Biochemist: The target is a bacterial aldehyde-activating protein, or possibly one domain of it: MKVQGGCHCGLVRFEAEVGDEPVQILDCNCLICAMTGYLHLIIPDTRFRLLEGQKDTTTYRFGSGKARHIFCSQCGIKSFYRPRSHPDGISISLRCVDDWQDLKINITSFEGRDWGKGENVPGV

The starting design is a 91-residue minibinder: VSERERIKREYRALYRGLYNEMKRRVKDPKSIKEMEEFKRLIYEVVEKGMSNYELVKLFYKIAKRNGLEDLREKKSEIMRRIAELQQLLNR

Modelled complex:
């Protein structure tokens, strides 16, 4: 199914092909995910299209620098970003998807605080 | 004329320009009804301080259905100008 979404002020907009319902959502408890209240909808990069806002973002990196946390430069919303764990993937913020409350979802909690202990860590 | 009213006039003019370009190109009956809602949302944003979110969501819906994706840059220029005007109001 196709969805659209973006930031609060409307400068960043995207379109994405997500899987079948229920849509699989990851609730990661690592610090940056917890601080941003971020619920992960992870898709392959080939299923994501940025409609507008490429010049209206600020990128934040830390640690290894492999994750690219991408915020609207005007309203500060991280509606999507490029996670370290999926170099060919995009993480979409569930709450930034238009009409996200109408989606059938399944949320799985994940212990992202254990970063780098050999576990596969989607979307962190 | 107050500073607030001057800013509302600029908001209204920016959105009216976008609305007029869309209206000329929209032909689908469902989208024509959505253009009426788009105009109503402009009033809510300009006169009542509603956020731009629902208006932008509706813009993208209409633009995709009617082949108006070329108007996305104009929409973005309007959003950037509105952000500047909001900062002036909050001094």
């Amino acid at each position: 199914m196709k969805v659209q979404g973006g930031c609060h002020c409307g400068l960043v907009r995207f379109e994405a092909e997500v899987g079948d319902e229920p849509v699989q959502i990851l609730d990661c408890n690592c610090l940056i995910c917890a601080m941003t209240g971020y619920l992960h909808l992870i898709i392959p990069d080939t299923r994501f299209r940025l409609l507008e806002g490429q010049k209206d973002t600020t990128t934040y990196r830390f640690g290894s620098g492999k994750a690219r946390h991408i915020f609207c430069s005007q309203c500060g919303i991280k509606s999507f970003y490029r996670p370290r764990s999926h170099p060919d993937g995009i993480s979409i913020s569930l709450r930034c998807v238009d009409d996200w409350q109408d989606l059938k979802i399944n949320i799985t909690s994940f212990e992202g605080r254990d970063w780098g202990k050999g576990e596969n860590v989607p979307g962190v | 004329v107050s500073e607030r009213e001057r800013i509302k006039r600029e908001y209204r003019a920016l959105y009216r320009g976008l609305y007029n370009e869309m209206k000329r190109r929209v032909k689908d009956p469902k989208s024509i009804k959505e253009m009426e809602e788009f105009k109503r949302l402009i009033y809510e944003v300009v006169e009542k301080g509603m956020s731009n979110y629902e208006l932008v969501k509706l813009f993208y819906k209409i633009a995709k259905r009617n082949g108006l994706e070329d108007l996305r840059e104009k929409k973005s220029e309007i959003m950037r100008r509105i952000a500047e005007l909001q900062q002036l109001l909050n001094r």

How does it sit on the target?

Structural biologist: Both the structures and the binding effects here are computed, not measured. The binder uses its third and fourth helices. On helix 3, Tyr53 and Lys57 meet the target's acidic loop at Asp98 and Asp99, while Val56 and Tyr60 lie against target Arg13. Helix 4 runs past target Glu52 and Leu11 to Asp56 and Gln74. This design is our reference until a candidate outranks it.

Biochemist: What happens with binder Tyr53 to Lys, Tyr60 to Glu, Lys64 to Ser and Lys75 to His?

Structural biologist: Predicted affinity falls sharply. The original side chains reach target Asp98, Arg13, Leu51, Glu15 and Gly10. The candidate cannot be placed reliably, and no single substitution can be blamed.

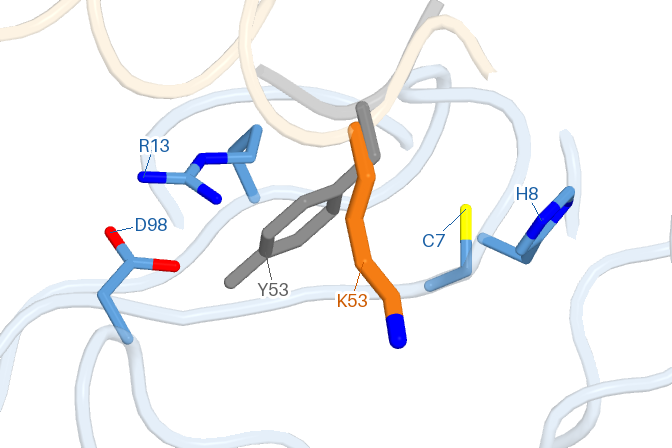
Tyr53 to Lys overlaid on the earlier pose, with the old side chain gray, the new one orange, and target Cys7, His8, Arg13 and Asp98 blue. These views use one predicted model apiece and draw its polar contacts as dashes; only those that persist from model to model count as bonds in the text.

Biochemist: And Glu73 to Arg with Ser76 to Ile, on helix 4?

Structural biologist: That pair ranks lower. Position 73 hardly engages the target either way. Ser76 hydrogen-bonds to target Glu52, whereas isoleucine only rests against Glu52 and Leu11, so the lost bond may be the cost.

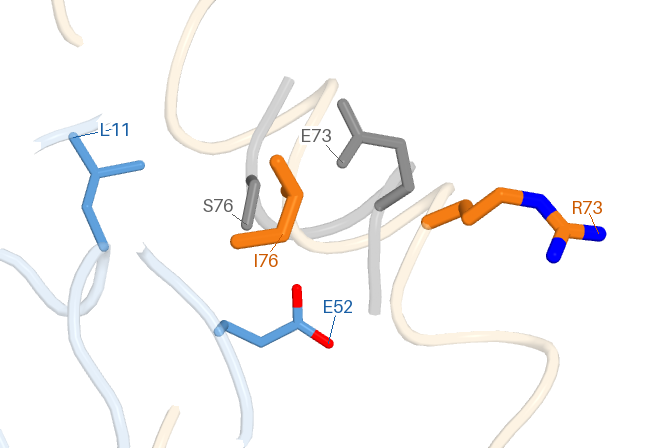
Ser76 to Ile and Glu73 to Arg, with target Leu11 and Glu52.

Biochemist: What about Lys64 to Arg, Arg72 to Phe, Glu73 to Asp and Ser76 to Arg?

Structural biologist: They are predicted to weaken binding. In the reference, Lys64 pairs with target Glu15 and the others lie around target Glu52. The new pose is too uncertain to say what replaces those contacts.

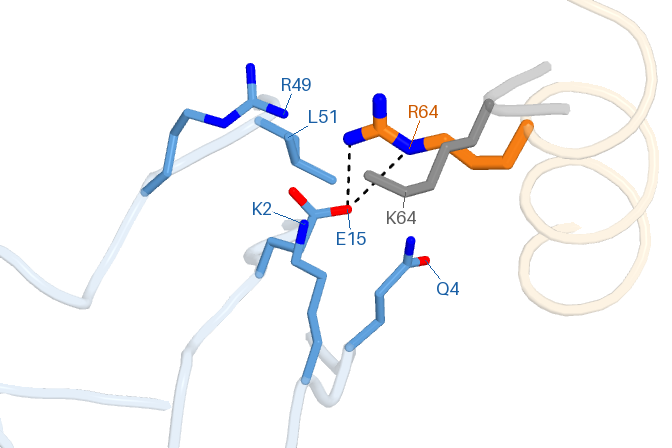
Lys64 to Arg, with target Lys2, Gln4, Glu15, Arg49 and Leu51.

Biochemist: Take Arg80 to Met by itself.

Structural biologist: It is computed to be strongly unfavorable. Arg80, on helix 4, lies against target Leu11 and forms a salt bridge with Asp56. Methionine is long but uncharged, and no dependable pose emerges, suggesting that the bridge helps anchor the binder.

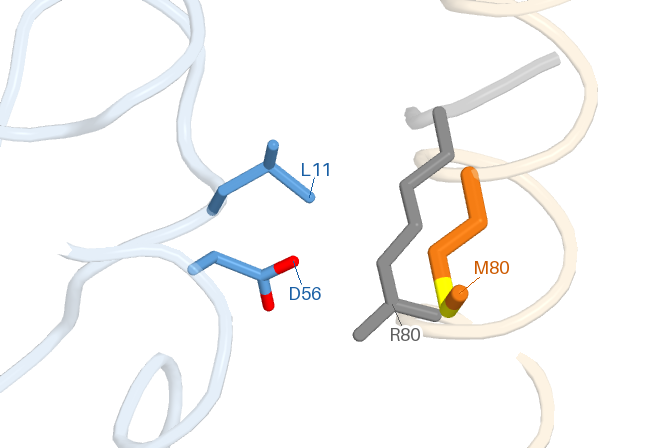
Arg80 to Met, with target Leu11 and Asp56.

Biochemist: How does Lys64 to Arg do alone?

Structural biologist: It is predicted to be harmless, but no gain, so the reference stays. The salt bridge to target Glu15 gives way to a glancing contact with Gln4, which implies that this bridge is dispensable.

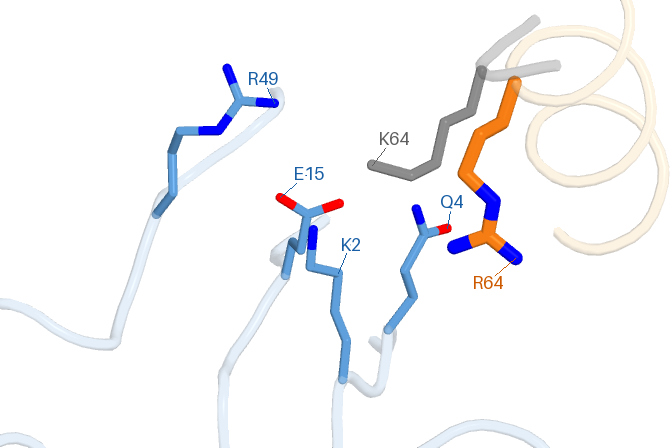
Lys64 to Arg, with target Lys2, Gln4, Glu15 and Arg49.

Biochemist: Suppose we combine Asn52 to Leu, Val56 to Leu, Lys57 to His and Arg80 to Tyr.

Structural biologist: The candidate ranks far lower, with no trustworthy pose. Originally Asn52 grazes target Cys9, Val56 sits against Gly10 and Arg13, and the two basic side chains pair with target Asp99 and Asp56. Removing their charges is a plausible cause.

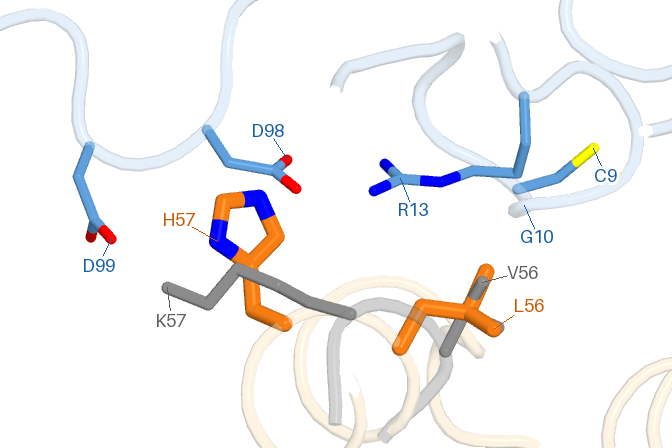
Val56 to Leu and Lys57 to His, with target Gly10, Arg13, Asp98 and Asp99.

Biochemist: And Ser51 to Tyr with Arg80 to Tyr?

Structural biologist: Predicted affinity falls steeply, and the placement is unresolved. Ser51, in a binder loop, only brushes target His8. Given the methionine result, I suspect the loss of Arg80's bridge to target Asp56.

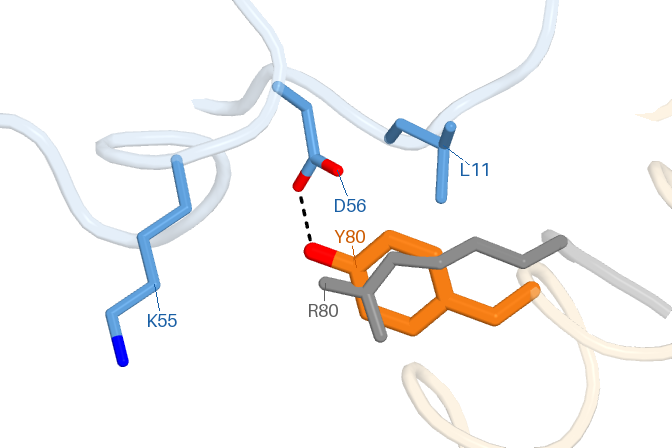
Arg80 to Tyr, with target Leu11, Lys55 and Asp56.

Biochemist: What of Val56 to Glu, Lys57 to Tyr, Lys75 to Met and Arg80 to Tyr?

Structural biologist: Together they are predicted to be very harmful. No reliable new contacts can be read, but the set removes the charges facing target Asp99 and Asp56 and the hydrogen-bond donor to Gly10's backbone. It also puts an acid where valine made nonpolar contact.

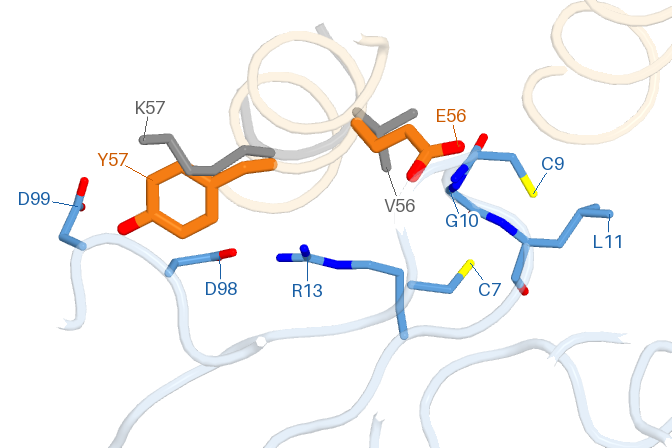
Lys57 to Tyr and Val56 to Glu overlaid on the earlier pose, with target Gly10, Arg13, Asp98 and Asp99.

Biochemist: What does Arg72 to Asp do?

Structural biologist: It is predicted to weaken binding. Arg72 lies near the like charge of target Arg49, so an acid might seem attractive. But arginine also rests on target Glu52, while the short aspartate keeps no stable contact and probably suits that acidic neighbor less.

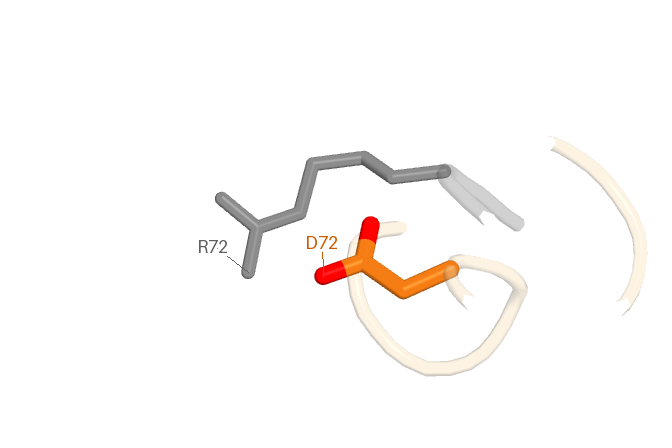
Arg72 to Asp, with the old binder laid onto the new pose and no target residue near enough to draw.

Biochemist: And Lys64 to Met?

Structural biologist: Predicted affinity is essentially unchanged, and the reference stands. Methionine trades the bridge to target Glu15 for nonpolar contact with Leu51, another sign that this helix 3 position needs no positive charge.

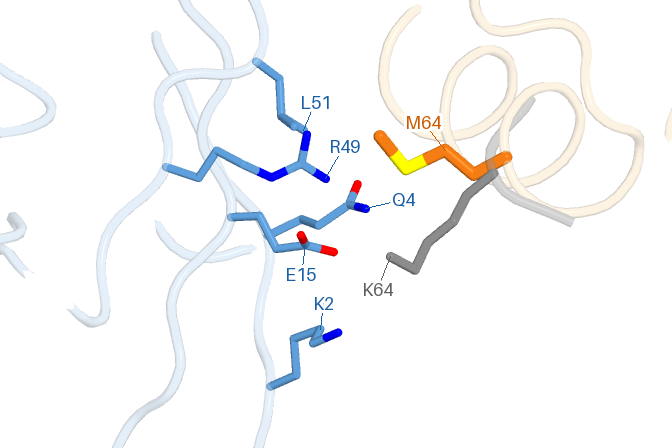
Lys64 to Met, with target Lys2, Gln4, Glu15 and Leu51.

Biochemist: And Lys64 to Glu?

Structural biologist: Predicted affinity rises, making this the new reference. Glu64 forms a salt bridge with target Lys2 and a hydrogen bond with Gln4. These strand contacts apparently outweigh having target Glu15, the former partner, nearby as a like charge.

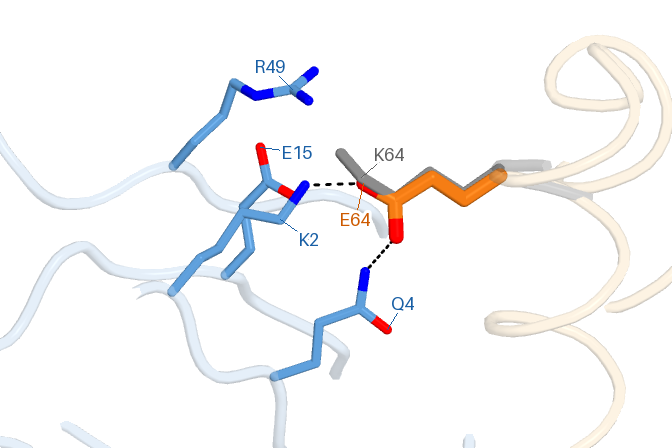
Lys64 to Glu, with target Lys2, Gln4, Glu15 and Arg49.

Biochemist: From there, what about Val56 to Thr with Arg72 to Tyr?

Structural biologist: The pair is computed to be unfavorable. Threonine keeps valine's contacts with target Gly10 and Arg13, and tyrosine touches target Leu51 as well as Glu52. Losing the positive charge near Glu52 may matter, though the two effects are not separated.

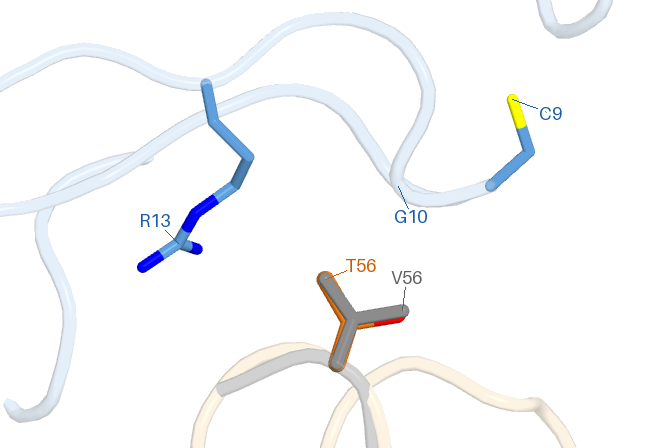
Val56 to Thr, with target Cys9, Gly10 and Arg13.

Biochemist: How about Tyr53 to Phe with Arg72 to Val?

Structural biologist: That candidate ranks much lower. Without the hydroxyl, Phe53 cannot hydrogen-bond to target Asp98 and only skims the surface. Val72 still touches target Glu52 but lacks arginine's charge. Either loss could contribute, despite new bonds from binder Tyr60 and Lys75 to Glu52.

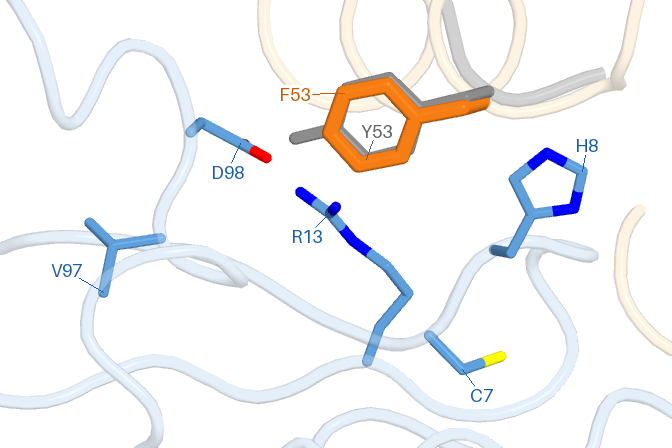
Tyr53 to Phe, with target Cys7, His8, Arg13 and Asp98.

Biochemist: What does Lys75 to Arg give?

Structural biologist: Predicted affinity falls. Both side chains hydrogen-bond from helix 4 to the backbone of target Gly10, so the contacts do not explain the drop.

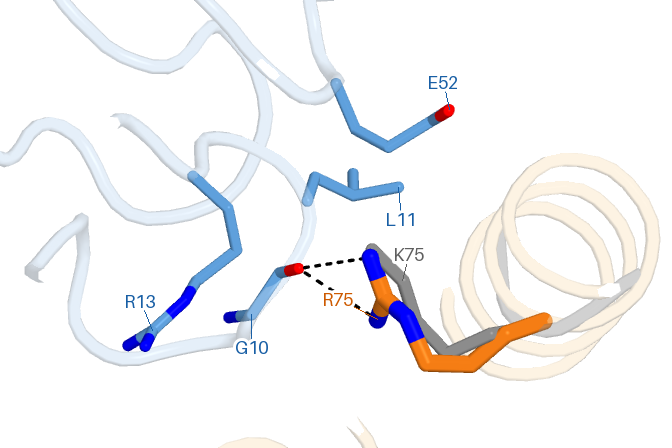
Lys75 to Arg, with target Gly10, Leu11, Arg13 and Glu52.

Biochemist: Consider Gly17 to Lys, Val56 to Thr, Lys75 to Arg and Ala83 to Val.

Structural biologist: This set is predicted to strengthen binding, and all four enter the reference. Arg75 keeps the bond to target Gly10 and adds a salt bridge to Glu52. Val83 reaches target Cys9 and Leu11 as well as Gln74, alanine's partner. Thr56 stays on target Arg13, and Lys17, on helix 1, makes no lasting contact.

Elsewhere, binder Asn52 and Tyr60 gain hydrogen bonds to target Cys9 and Glu52, while binder Glu64 loses its bond to Gln4 and binder Met79 leaves Leu11. Since Arg75 alone ranks lower, context seems to matter, but no one substitution earns the credit.

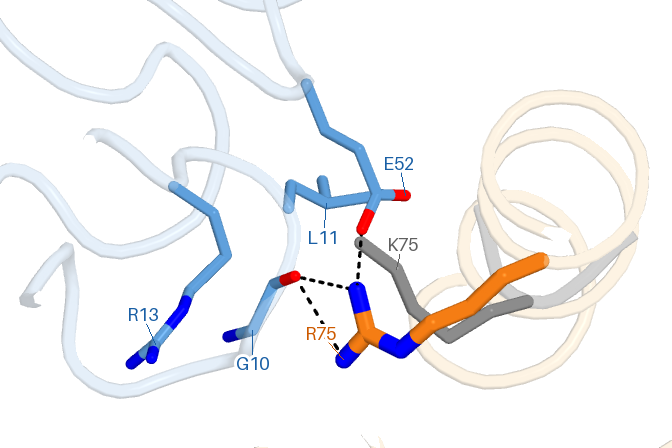
Lys75 to Arg in this combination, with target Gly10, Leu11, Arg13 and Glu52.

Biochemist: And Arg72 to Asn with Arg80 to Lys?

Structural biologist: They are predicted to weaken binding greatly. Asn72 retains contact with target Glu52 but not Leu51, which Arg72 now reaches. Lys80 merely grazes target Leu11 and Asp56, without the salt bridge, so positive charge alone may not suffice there.

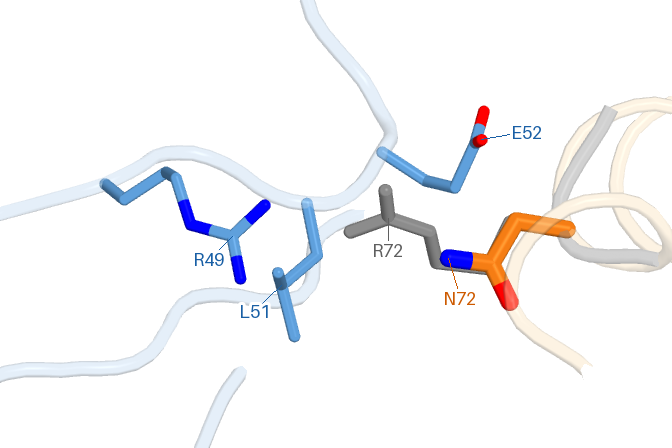
Arg72 to Asn, with target Arg49, Leu51 and Glu52.

Biochemist: What about Tyr53 to Lys on its own?

Structural biologist: It ranks lower. Tyrosine's hydrogen bond to target Asp98 becomes a salt bridge, and lysine also bonds to the backbone of target Cys7. However, its charge sits close to target Arg13, and that repulsion may outweigh the gains.

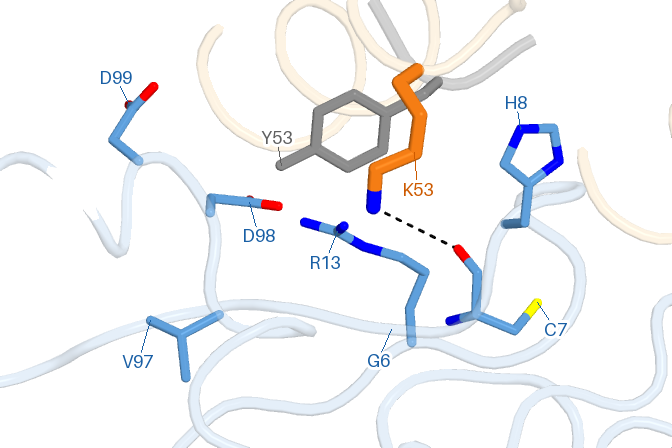
Tyr53 to Lys, with target Cys7, Arg13 and Asp98.

Biochemist: And Tyr15 to Phe with Asp28 to Asn?

Structural biologist: The pair is predicted to be helpful and is carried into the reference. These binder positions, in helix 1 and a loop, have no stable target contact before or after. Binder Arg80 loses some packing against target Asp56 but keeps its bridge. The contacts leave this gain unexplained.

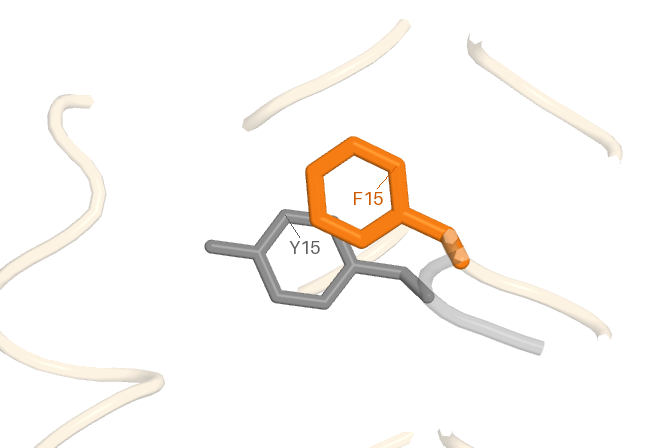
Tyr15 to Phe, with no target residue close enough to draw.

Biochemist: How does Thr56 to Ile fare?

Structural biologist: Predicted affinity falls sharply. Both residues lie against target Gly10 and Arg13, so the partners give no clear reason. As valine and threonine are both accommodated, isoleucine may simply be too large.

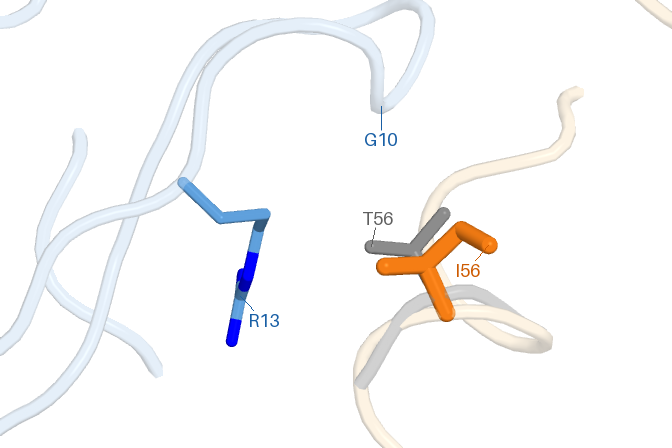
Thr56 to Ile, with target Gly10 and Arg13.

Biochemist: Which design is best overall?

Structural biologist: It is the reference that adds Phe15 and Asn28 to Lys17, Thr56, Glu64, Arg75 and Val83. It ranks far higher than the start, with a confidently predicted interface. Its sequence is: VSERERIKREYRALFRKLYNEMKRRVKNPKSIKEMEEFKRLIYEVVEKGMSNYELTKLFYKIAERNGLEDLREKRSEIMRRIVELQQLLNR

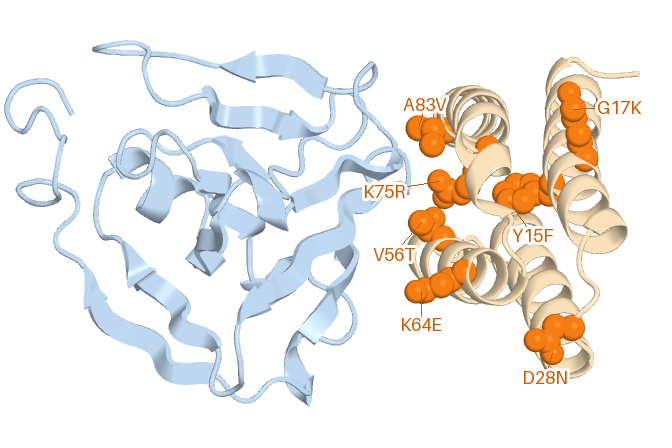
The whole final complex, with the target pale blue, the binder pale orange and side chains that differ from the start as orange spheres.

Biochemist: So what does this target want from a binder?

Structural biologist: The predictions favor polar partners for its acidic residues. That means binder Arg80 for target Asp56, binder Tyr53 and Lys57 for target Asp98 and Asp99, and binder Tyr60, Arg72, Arg75 and Ser76 around target Glu52. They also favor glutamate at binder position 64, facing target Lys2. Along the target stretch from Cys9 to Arg13, the best design offers Asn52 for a backbone hydrogen bond and the compact Thr56 and Val83 for packing. Thr56, Arg75 and Val83 are supported only as part of a combination.

The predictions argue against replacing Arg80, or placing lysine at 53, isoleucine at 56 or aspartate at 72. They also suggest judging each charge by all its neighbors, since a new salt bridge does not always raise predicted affinity.